Biochemist: Which surface of the target does this minibinder cover?

Structural biologist: The target is a TlpA family protein disulfide reductase from Comamonadaceae, and the binder covers a patch made mostly of loops, with exposed aromatic side chains and several charged ones nearby. Every structure and binding effect we discuss is computed, not measured.

Biochemist: Here is the target sequence: MNTWNRRQSLGALGACGVAALVPAFAAEPQPAFERSDWPRGTPTPKLETLNLDGQAVKLSDLKGRAVLLNFWASWCEPCRTEMPTLQGLPPLLGEDRLAVIALNFKEPPQRALRFVAQTGLTLPVWLDPLGEHARAWGVRVFPTTVLIDRQGRAHQRVRGEVDWSGNEALGWVERLIAQ

And the 77-residue starting binder, our first working design: SRRARRLRRRLRRLLRRLARRYPRAIRGYGYTLSEDGDTFTVAVGADGDHMFYYFESEDPDELLAEVEAFLEEVAAA

This is the structural model for those sequences.
């Protein structure tokens, strides 16, 4: 039985990005995510599973493209919030250059199907119904997005909600694609 | 279950204590608690709803210790 207890946190932030010549239009900075390098000496795990159509899918089949591997669950509100900005990346940056995969954590496929129907998610959804892939990838925070280069090597891990349409995140992804 | 209700109360007390100790890192919290067979699962959301930390264990004491240790590590970073 799930219990959710939430408190409003907006308005407690300190510094903001105010331009000297313009009234304070900058949003107050909020550390919504933590970006770090993939741990040194840690090989990139394999990922072989099923998609929502029951077809076998493998991360290794995506070599040649950079990959954003997004770990999510239907109970995760920040996961849902960021998904539209992830969906926009492949058409923007080139579907032959970038894949974005939404890996569903510890839910039966029927729940992922329901989520897709309710939200209109268009990203490819791969399944992790037992959580074995999240465990192998060291993912315990949701959302987590792993940035994987064209050779299939994990480079960075971003924990938390991101506006992937923003200039900062676009820069991360463009650099990933160039590697 | 009775064990789940007791664990929920203990979890609330722990999270409140950590939020008081680390007010900048933990400015508030949300959580889920569920029970699947002998396993308890907890997801804790930091203030601002930007990420959830996931924990699971068959032992309530171990679960709470893991939540505390992890959140202290995050708060110290």
């Amino acid at each position: 039985m799930n219990t959710w207890n939430r408190r409003q946190s907006l308005g407690a932030l300190g510094a903001c990005g105010v331009a000297a010549l313009v009234p304070a239009f900058a949003a107050e900075p909020q550390p919504a995510f933590e970006r770090s390098d993939w741990p040194r000496g840690t090989p990139t795990p394999k990922l072989e599973t099923l998609n929502l159509d029951g077809q076998a899918v493998k991360l290794s089949d995506l070599k040649g493209r950079a990959v954003l591997l997004n770990f999510w669950a239907s109970w995760c509100e920040p996961c849902r919030t960021e998904m539209p900005t992830l969906q926009g990346l492949p058409p923007l940056l080139g579907e032959d250059r970038l894949a974005v995969i939404a890996l569903n954590f510890k839910e039966p496929p029927q729940r992922a199907l329901r989520f897709v129907a309710q939200t209109g998610l268009t990203l490819p959804v791969w399944l992790d119904p037992l959580g074995e892939h999240a465990r192998a990838w060291g993912v315990r925070v949701f959302p987590t997005t792993v940035l994987i280069d064209r050779q299939g090597r994990a480079h960075q891990r971003v924990r938390g909600e991101v506006d992937w349409s923003g200039n900062e995140a676009l820069g991360w992804v463009e650099r990933l694609i160039a590697q | 279950s009775r064990r789940a209700r007791r664990l929920r109360r203990r979890l609330r007390r722990l999270l409140r204590r950590l939020a008081r100790r680390y007010p900048r890192a933990i400015r508030g919290y949300g959580y889920t608690l569920s029970e699947d067979g002998d396993t308890f699962t907890v997801a804790v959301g930091a203030d601002g709803d930007h990420m959830f930390y996931y924990f699971e264990s068959e032992d309530p004491d171990e679960l709470l210790a893991e939540v505390e240790a992890f959140l202290e590590e995050v708060a110290a970073a």

I'm deciding whether to order p.Tyr31Leu + p.Tyr54Asp. Does it bind better or worse than the start?

Structural biologist: Far worse, by prediction. In the start, binder Tyr31 rests on target Thr3, while binder Tyr54 lies against target Trp75, Phe105 and Phe142 and hydrogen-bonds to Lys106 and Arg140. The variant cannot be placed reliably. A small, charged aspartate probably suits that aromatic patch poorly, but either mutation could be responsible.

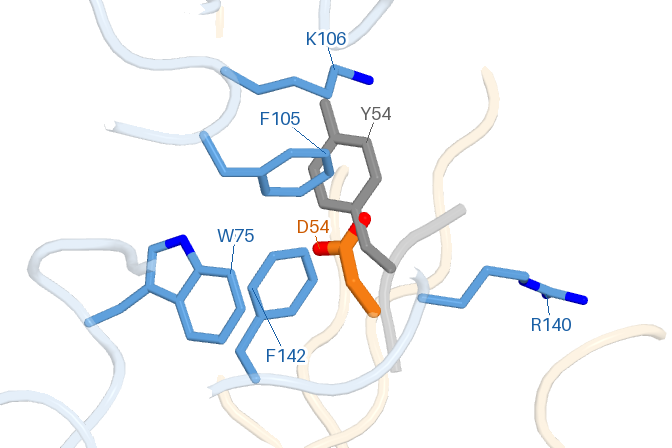
Binder p.Tyr54Asp, with the old side chain gray, the new one orange, and target Trp75, Phe105, Lys106, Arg140 and Phe142 blue. Only one of the repeated predictions is pictured each time, with dashes for its possible hydrogen bonds; the text goes by what most predictions agree on, which may be fewer bonds.

Biochemist: True or false: p.Tyr53Leu would cost some binding.

Structural biologist: False; it is predicted to gain binding, and becomes the working design. This third-strand side chain moves from target Val141 to Arg140. Binder Glu73 gains a salt bridge to target Arg159, while binder Tyr54 loses a hydrogen bond to target Arg140. The smaller leucine may let its neighbours settle more favourably.

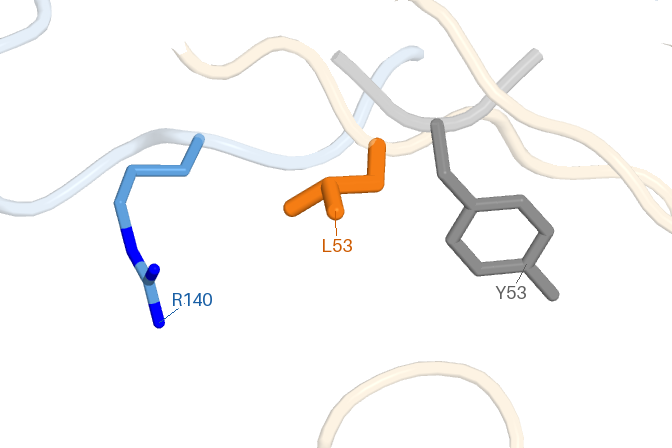
Binder p.Tyr53Leu beside target Arg140, with the old binder laid onto the new pose.

Biochemist: Is the effect of p.Glu35Ile on affinity positive, negative or null?

Structural biologist: Negative in the model, so it is left behind. Neither side chain at this first-strand position keeps hold of the target. The binder shifts, bringing its Ala43 against target Trp75 but separating its Phe52, Glu66 and Phe70 from target Trp4, Arg140 and Val141, respectively. The cost seems indirect.

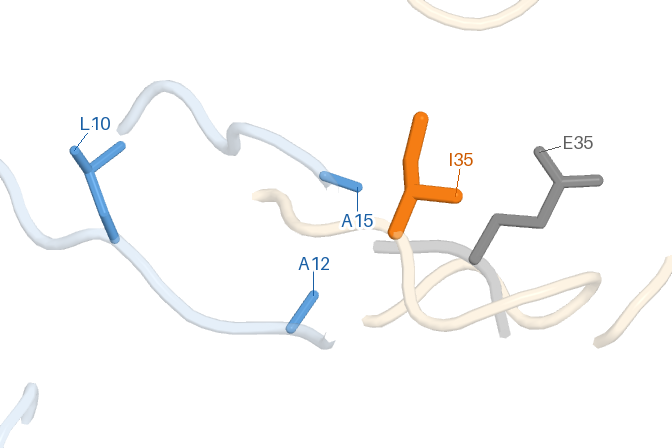
Binder p.Glu35Ile with target Leu10, Ala12 and Ala15.

Biochemist: Is p.Gly45Leu + p.Tyr54Met a weaker or stronger partner?

Structural biologist: Much weaker, the prediction suggests, with no dependable binding arrangement. Binder Gly45, in the second strand, only grazes target Trp4, and leucine may crowd that spot. Methionine lacks the ring that binder Tyr54 sets against the target's aromatic patch. This step cannot separate those explanations.

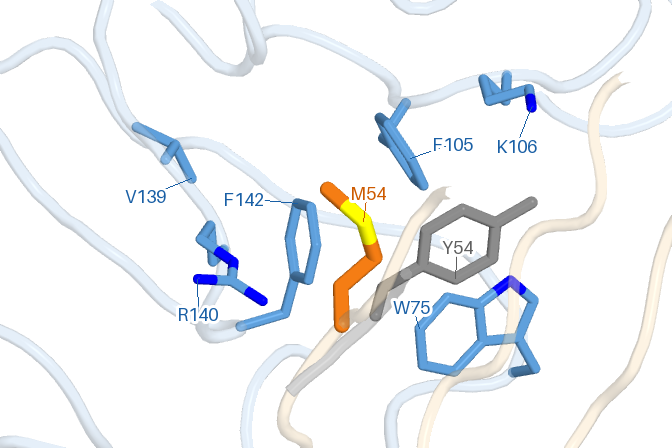
Binder p.Tyr54Met with target Trp75, Phe105, Lys106 and Phe142.

Biochemist: What does p.Ala43Ile + p.Phe55Val do to the strength of the complex?

Structural biologist: It strengthens the modelled complex, and both mutations carry forward. Binder Ala43, in the second strand, scarcely reaches target Trp75, whereas isoleucine packs against it. Binder Phe55 only brushes target Arg140, and valine has no lasting contact. Binder His50 also gains target Pro31, and binder Arg27 meets target Arg7 despite their like charges. Covering the tryptophan plausibly helps, though neither mutation appears alone.

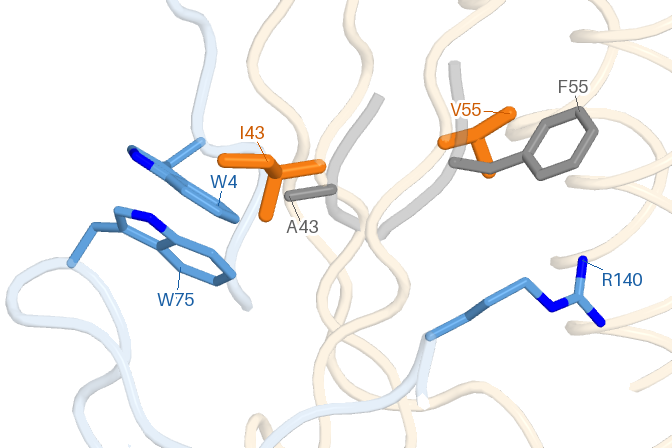
Binder p.Ala43Ile + p.Phe55Val with target Trp4, Trp75 and Arg140.

Biochemist: Tell me whether p.His50Tyr + p.Met51His binds better or worse than the working design.

Structural biologist: Far worse, as computed. In the third strand, binder His50 touches target Pro31 and hydrogen-bonds to Glu161 through both backbone and side chain, while binder Met51 lies on target Val141 and Gly160. The variant finds no convincing fit. A bulkier ring at 50, a polar one at 51, or both may disturb this stretch.

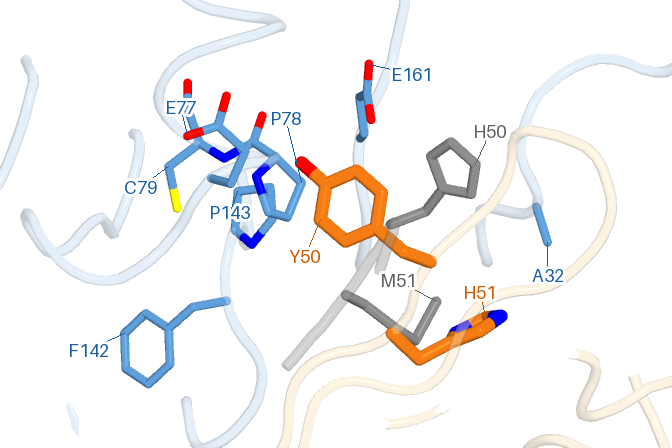
Binder p.His50Tyr + p.Met51His laid onto the earlier pose, with target Ala32, Pro78, Phe142 and Glu161.

Biochemist: If I order p.Phe52Leu + p.Phe70Ile, should I expect better or worse binding?

Structural biologist: Neither; predicted binding is about the same, so the working design stands. At binder position 52, leucine keeps target Trp75, Pro78 and the backbone hydrogen bond to Phe142, trading Trp4 for Cys76. Position 70, in the binder's second helix, switches from target Val141 to Arg140 as the pose shifts, and binder Leu53 does the reverse. These exchanges may balance out.

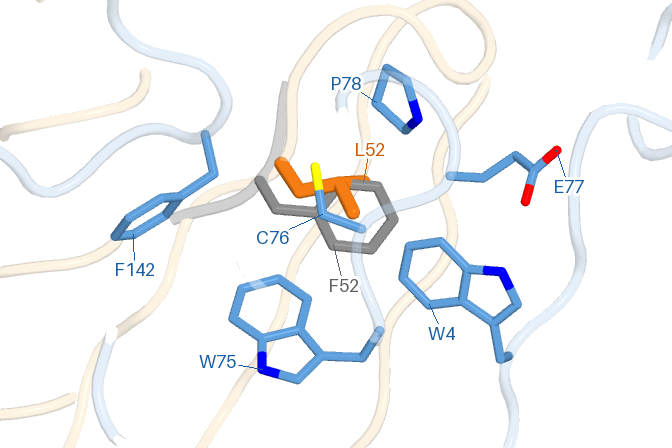
Binder p.Phe52Leu with target Trp4, Trp75, Cys76, Pro78 and Phe142.

Biochemist: True or false: p.Thr32Ile + p.His50Asp would lose some binding.

Structural biologist: True, predicted binding falls. In the binder's first strand, Ile32 keeps threonine's contact with target Asn2 and adds Trp4. Binder Asp50 retains the backbone bond to target Glu161 but loses histidine's other hydrogen bond there and its contact with Pro31. Bringing negative charges together probably outweighs the added packing.

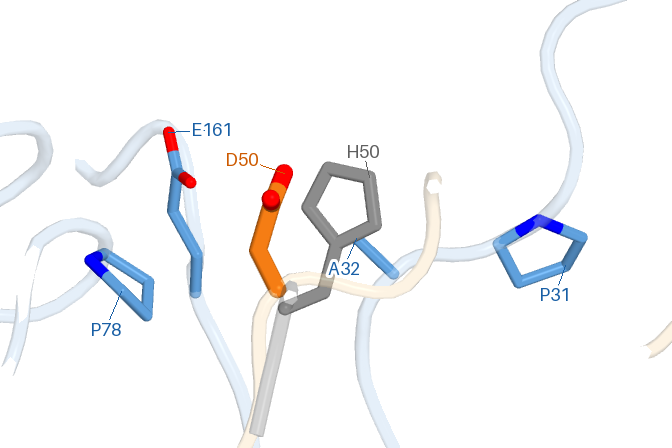
Binder p.His50Asp with target Pro31, Ala32, Pro78 and Glu161.

Biochemist: Is p.Tyr31Leu + p.Glu56Phe positive, negative or null for affinity?

Structural biologist: Strongly negative in the prediction, with no trustworthy placement. Binder Tyr31 packs against target Thr3 and pairs with its backbone, and binder Glu56, in the third strand, forms a salt bridge with target Lys106. Phenylalanine cannot supply that charge, but the lost tyrosine may matter too.

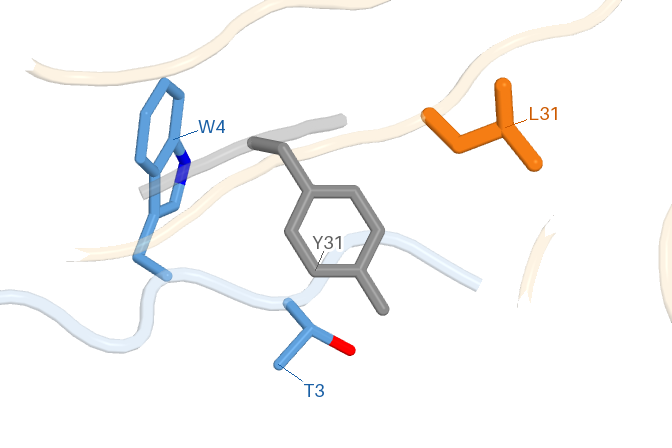
Binder p.Tyr31Leu laid onto the earlier pose, with target Thr3 and Trp4.

Biochemist: Does p.Asp47Lys + p.Phe52His make a weaker or stronger partner?

Structural biologist: Stronger, according to the model, and both join the working design. Binder Asp47, in a loop, just skims target Ala32; lysine forms a salt bridge with target Glu34 and a hydrogen bond to the Pro31 backbone. Binder His52 keeps target Trp75, Pro78 and the backbone bond to Phe142, but gives up Trp4. The pose shifts, and binder Met51 gains target Glu34 and Arg159. The new charge pair is a plausible cause, though it isn't isolated.

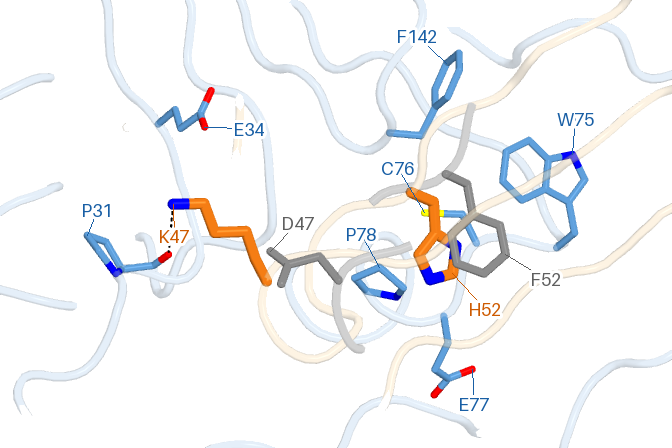
Binder p.Asp47Lys + p.Phe52His with target Pro31, Glu34, Trp75, Pro78 and Phe142.

Biochemist: What does p.Leu33Trp + p.Tyr54Met do to the complex?

Structural biologist: It is predicted to weaken it greatly. In the binder's first strand, Trp33 rests on target Met1, which leucine hardly reaches. Binder Met54 keeps target Trp75 and Phe105 in a shifted pose, but loses Lys106, Phe142 and the backbone bond to Arg140. That again suggests tyrosine's broad ring matters.

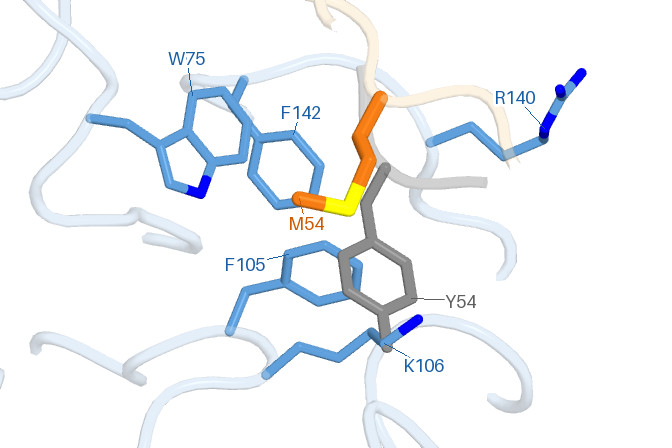
Binder p.Tyr54Met with target Trp75, Phe105, Lys106, Arg140 and Phe142.

Biochemist: Tell me whether p.Met51Glu leaves binding better or worse.

Structural biologist: Far worse, by prediction. Binder Met51 nestles among target Phe33, Glu34, Val141, Arg159 and Gly160, and with glutamate no credible complex emerges. This lone mutation points squarely at position 51, where burying a negative charge near target Glu34 is probably costly.

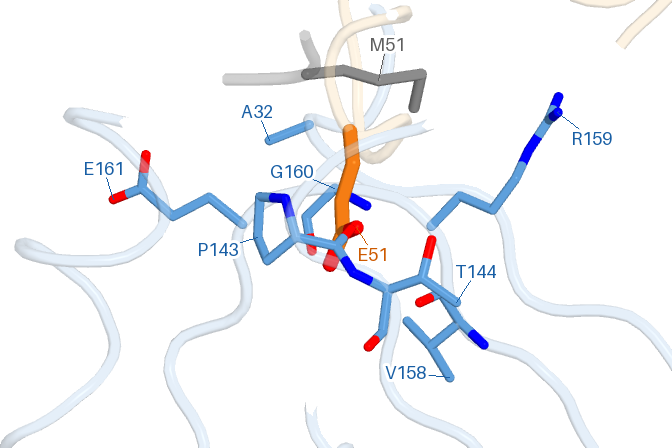
Binder p.Met51Glu laid onto the earlier pose, with target Pro143, Arg159, Gly160 and Glu161.

Biochemist: I'm considering ordering p.Gly28Met. Better or worse?

Structural biologist: Neither; modelled binding is about equal, and glycine stays. This binder loop position makes no lasting target contact with either residue. The pose moves and binder Met51 loses target Glu34, apparently at little cost.

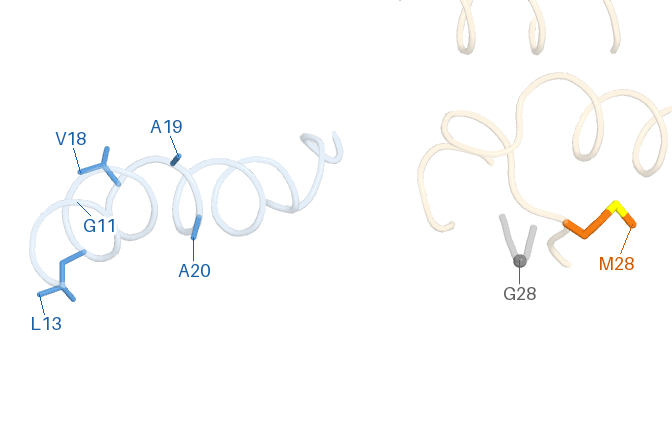
Binder p.Gly28Met with target Gly11, Leu13, Val18, Ala19 and Ala20.

Biochemist: True or false: p.Ser34Tyr + p.His50Asp would cost binding.

Structural biologist: True, and the predicted loss is large. Binder position 34, in the first strand, has no steady partner before or after. Binder Asp50 gains a hydrogen bond to the backbone of target Ala32, but replaces histidine's side-chain bond to Glu161 with a like-charge encounter. The pose shifts, and binder Met51 loses target Glu34 and Arg159. Repulsion probably contributes, although the tyrosine may too.

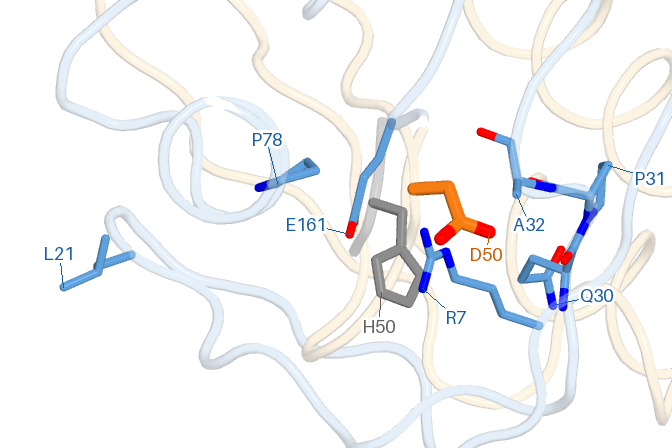
Binder p.His50Asp with target Pro31, Ala32, Pro78 and Glu161.

Biochemist: Is the effect of p.Leu33Ile + p.Ile43Phe positive, negative or null?

Structural biologist: Strongly negative for computed affinity. Binder position 33 loses its faint touch on target Met1 and Asn2. Binder Phe43 still meets target Trp75, but the pose changes, parting binder Tyr54 from that tryptophan and binder Met51 from target Glu34. The larger ring may displace the tyrosine.

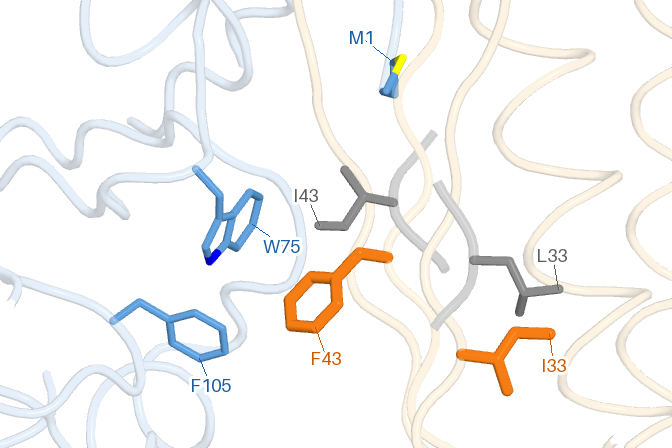
Binder p.Leu33Ile + p.Ile43Phe with target Met1, Trp75 and Phe105.

Biochemist: Is p.Gly28Pro + p.His52Met a weaker or stronger partner?

Structural biologist: Apparently neither, in the model, so the working design is unchanged. Binder Pro28, like glycine, has no stable target contact. Despite a shifted pose, binder Met52 keeps histidine's packing against target Trp75 and Pro78 and its backbone bond to Phe142, which may explain the tolerance.

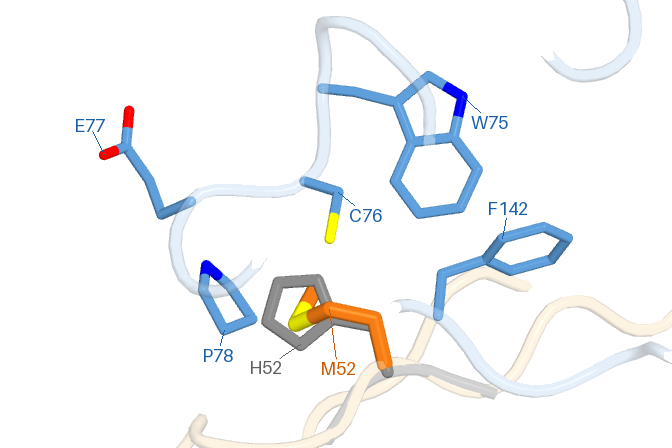
Binder p.His52Met with target Trp75, Pro78 and Phe142.

Biochemist: How does p.Thr32Gly + p.Ile43Leu affect the strength of the complex?

Structural biologist: It weakens the predicted complex sharply. Binder Thr32 sits against target Asn2 and Trp4, whereas glycine merely grazes Gln8 in an altered pose. Binder Leu43 keeps target Trp75 and adds Trp4. Both mutations remove beta-branched residues, which favour strands, so a looser sheet may compound the lost packing.

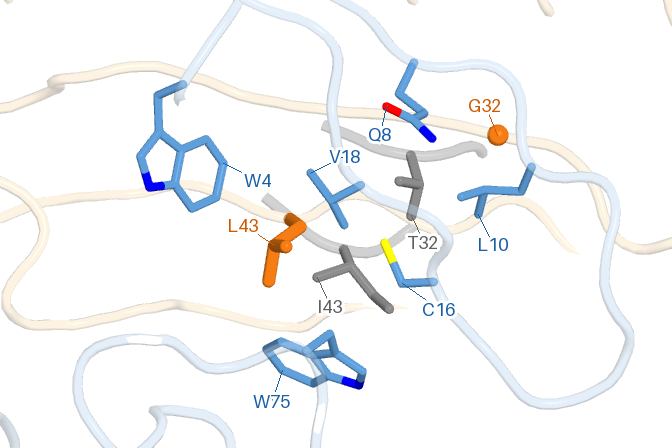
Binder p.Thr32Gly + p.Ile43Leu with target Trp4, Gln8 and Trp75, the old binder laid onto the new pose.

Biochemist: Tell me whether p.His50Val binds better or worse than the working design.

Structural biologist: Worse, as predicted. The binder shifts, and its Val50 still touches target Ala32 and Glu161 and keeps the backbone bond. Valine cannot make histidine's side-chain hydrogen bond to that glutamate, which suggests the bond matters even when no repulsion is introduced.

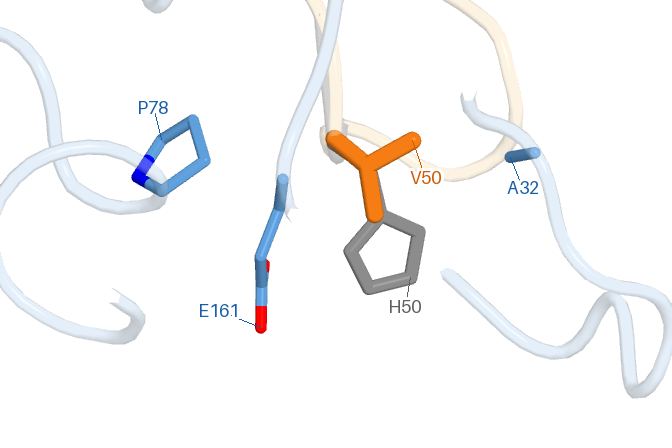
Binder p.His50Val with target Ala32, Pro78 and Glu161, the old binder laid onto the new pose.

Biochemist: Which design comes out best overall?

Structural biologist: The one carrying p.Ala43Ile + p.Asp47Lys + p.Phe52His + p.Tyr53Leu + p.Phe55Val, predicted to bind far better than the start. Its sequence is: SRRARRLRRRLRRLLRRLARRYPRAIRGYGYTLSEDGDTFTVIVGAKGDHMHLYVESEDPDELLAEVEAFLEEVAAA

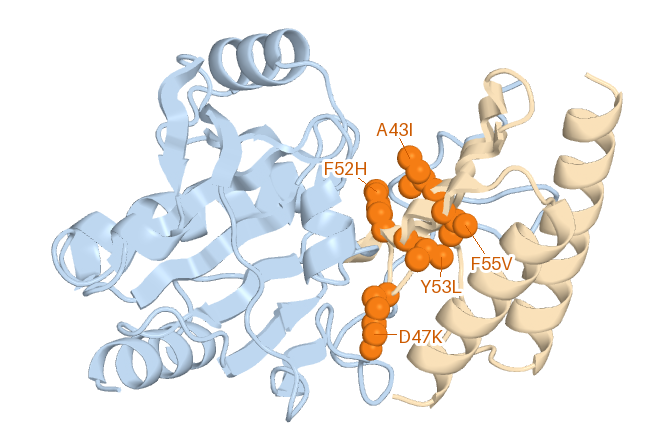
The whole final complex, with the target pale blue, the binder pale orange and side chains that differ from the start as orange spheres.

Biochemist: So what does this target want from a binder?

Structural biologist: The predictions favour an interface built on the binder's third strand, whose positions 50, 52 and 54 make backbone hydrogen bonds to target Glu161, Phe142 and Arg140. They prefer histidine at 50 as a hydrogen-bond donor, uncharged methionine at 51, leucine over tyrosine at 53, and tyrosine at 54 against the aromatic patch. Position 52 is more forgiving, accommodating phenylalanine, leucine, histidine or methionine.

Around that strand, the favoured design sets its Ile43 on target Trp75 and its Thr32 on target Asn2 and Trp4. Its Lys47, Glu56, Glu66 and Glu73 pair with target Glu34, Lys106, Arg140 and Arg159, respectively.

The predictions argue against acidic residues at binder positions 50 and 51, valine at 50, and isoleucine at 35, even though that position has no steady target contact. They also disfavour replacing binder Tyr31, Thr32, Ile43, Tyr54 or Glu56 with the residues tried here, although that evidence comes entirely from paired mutations.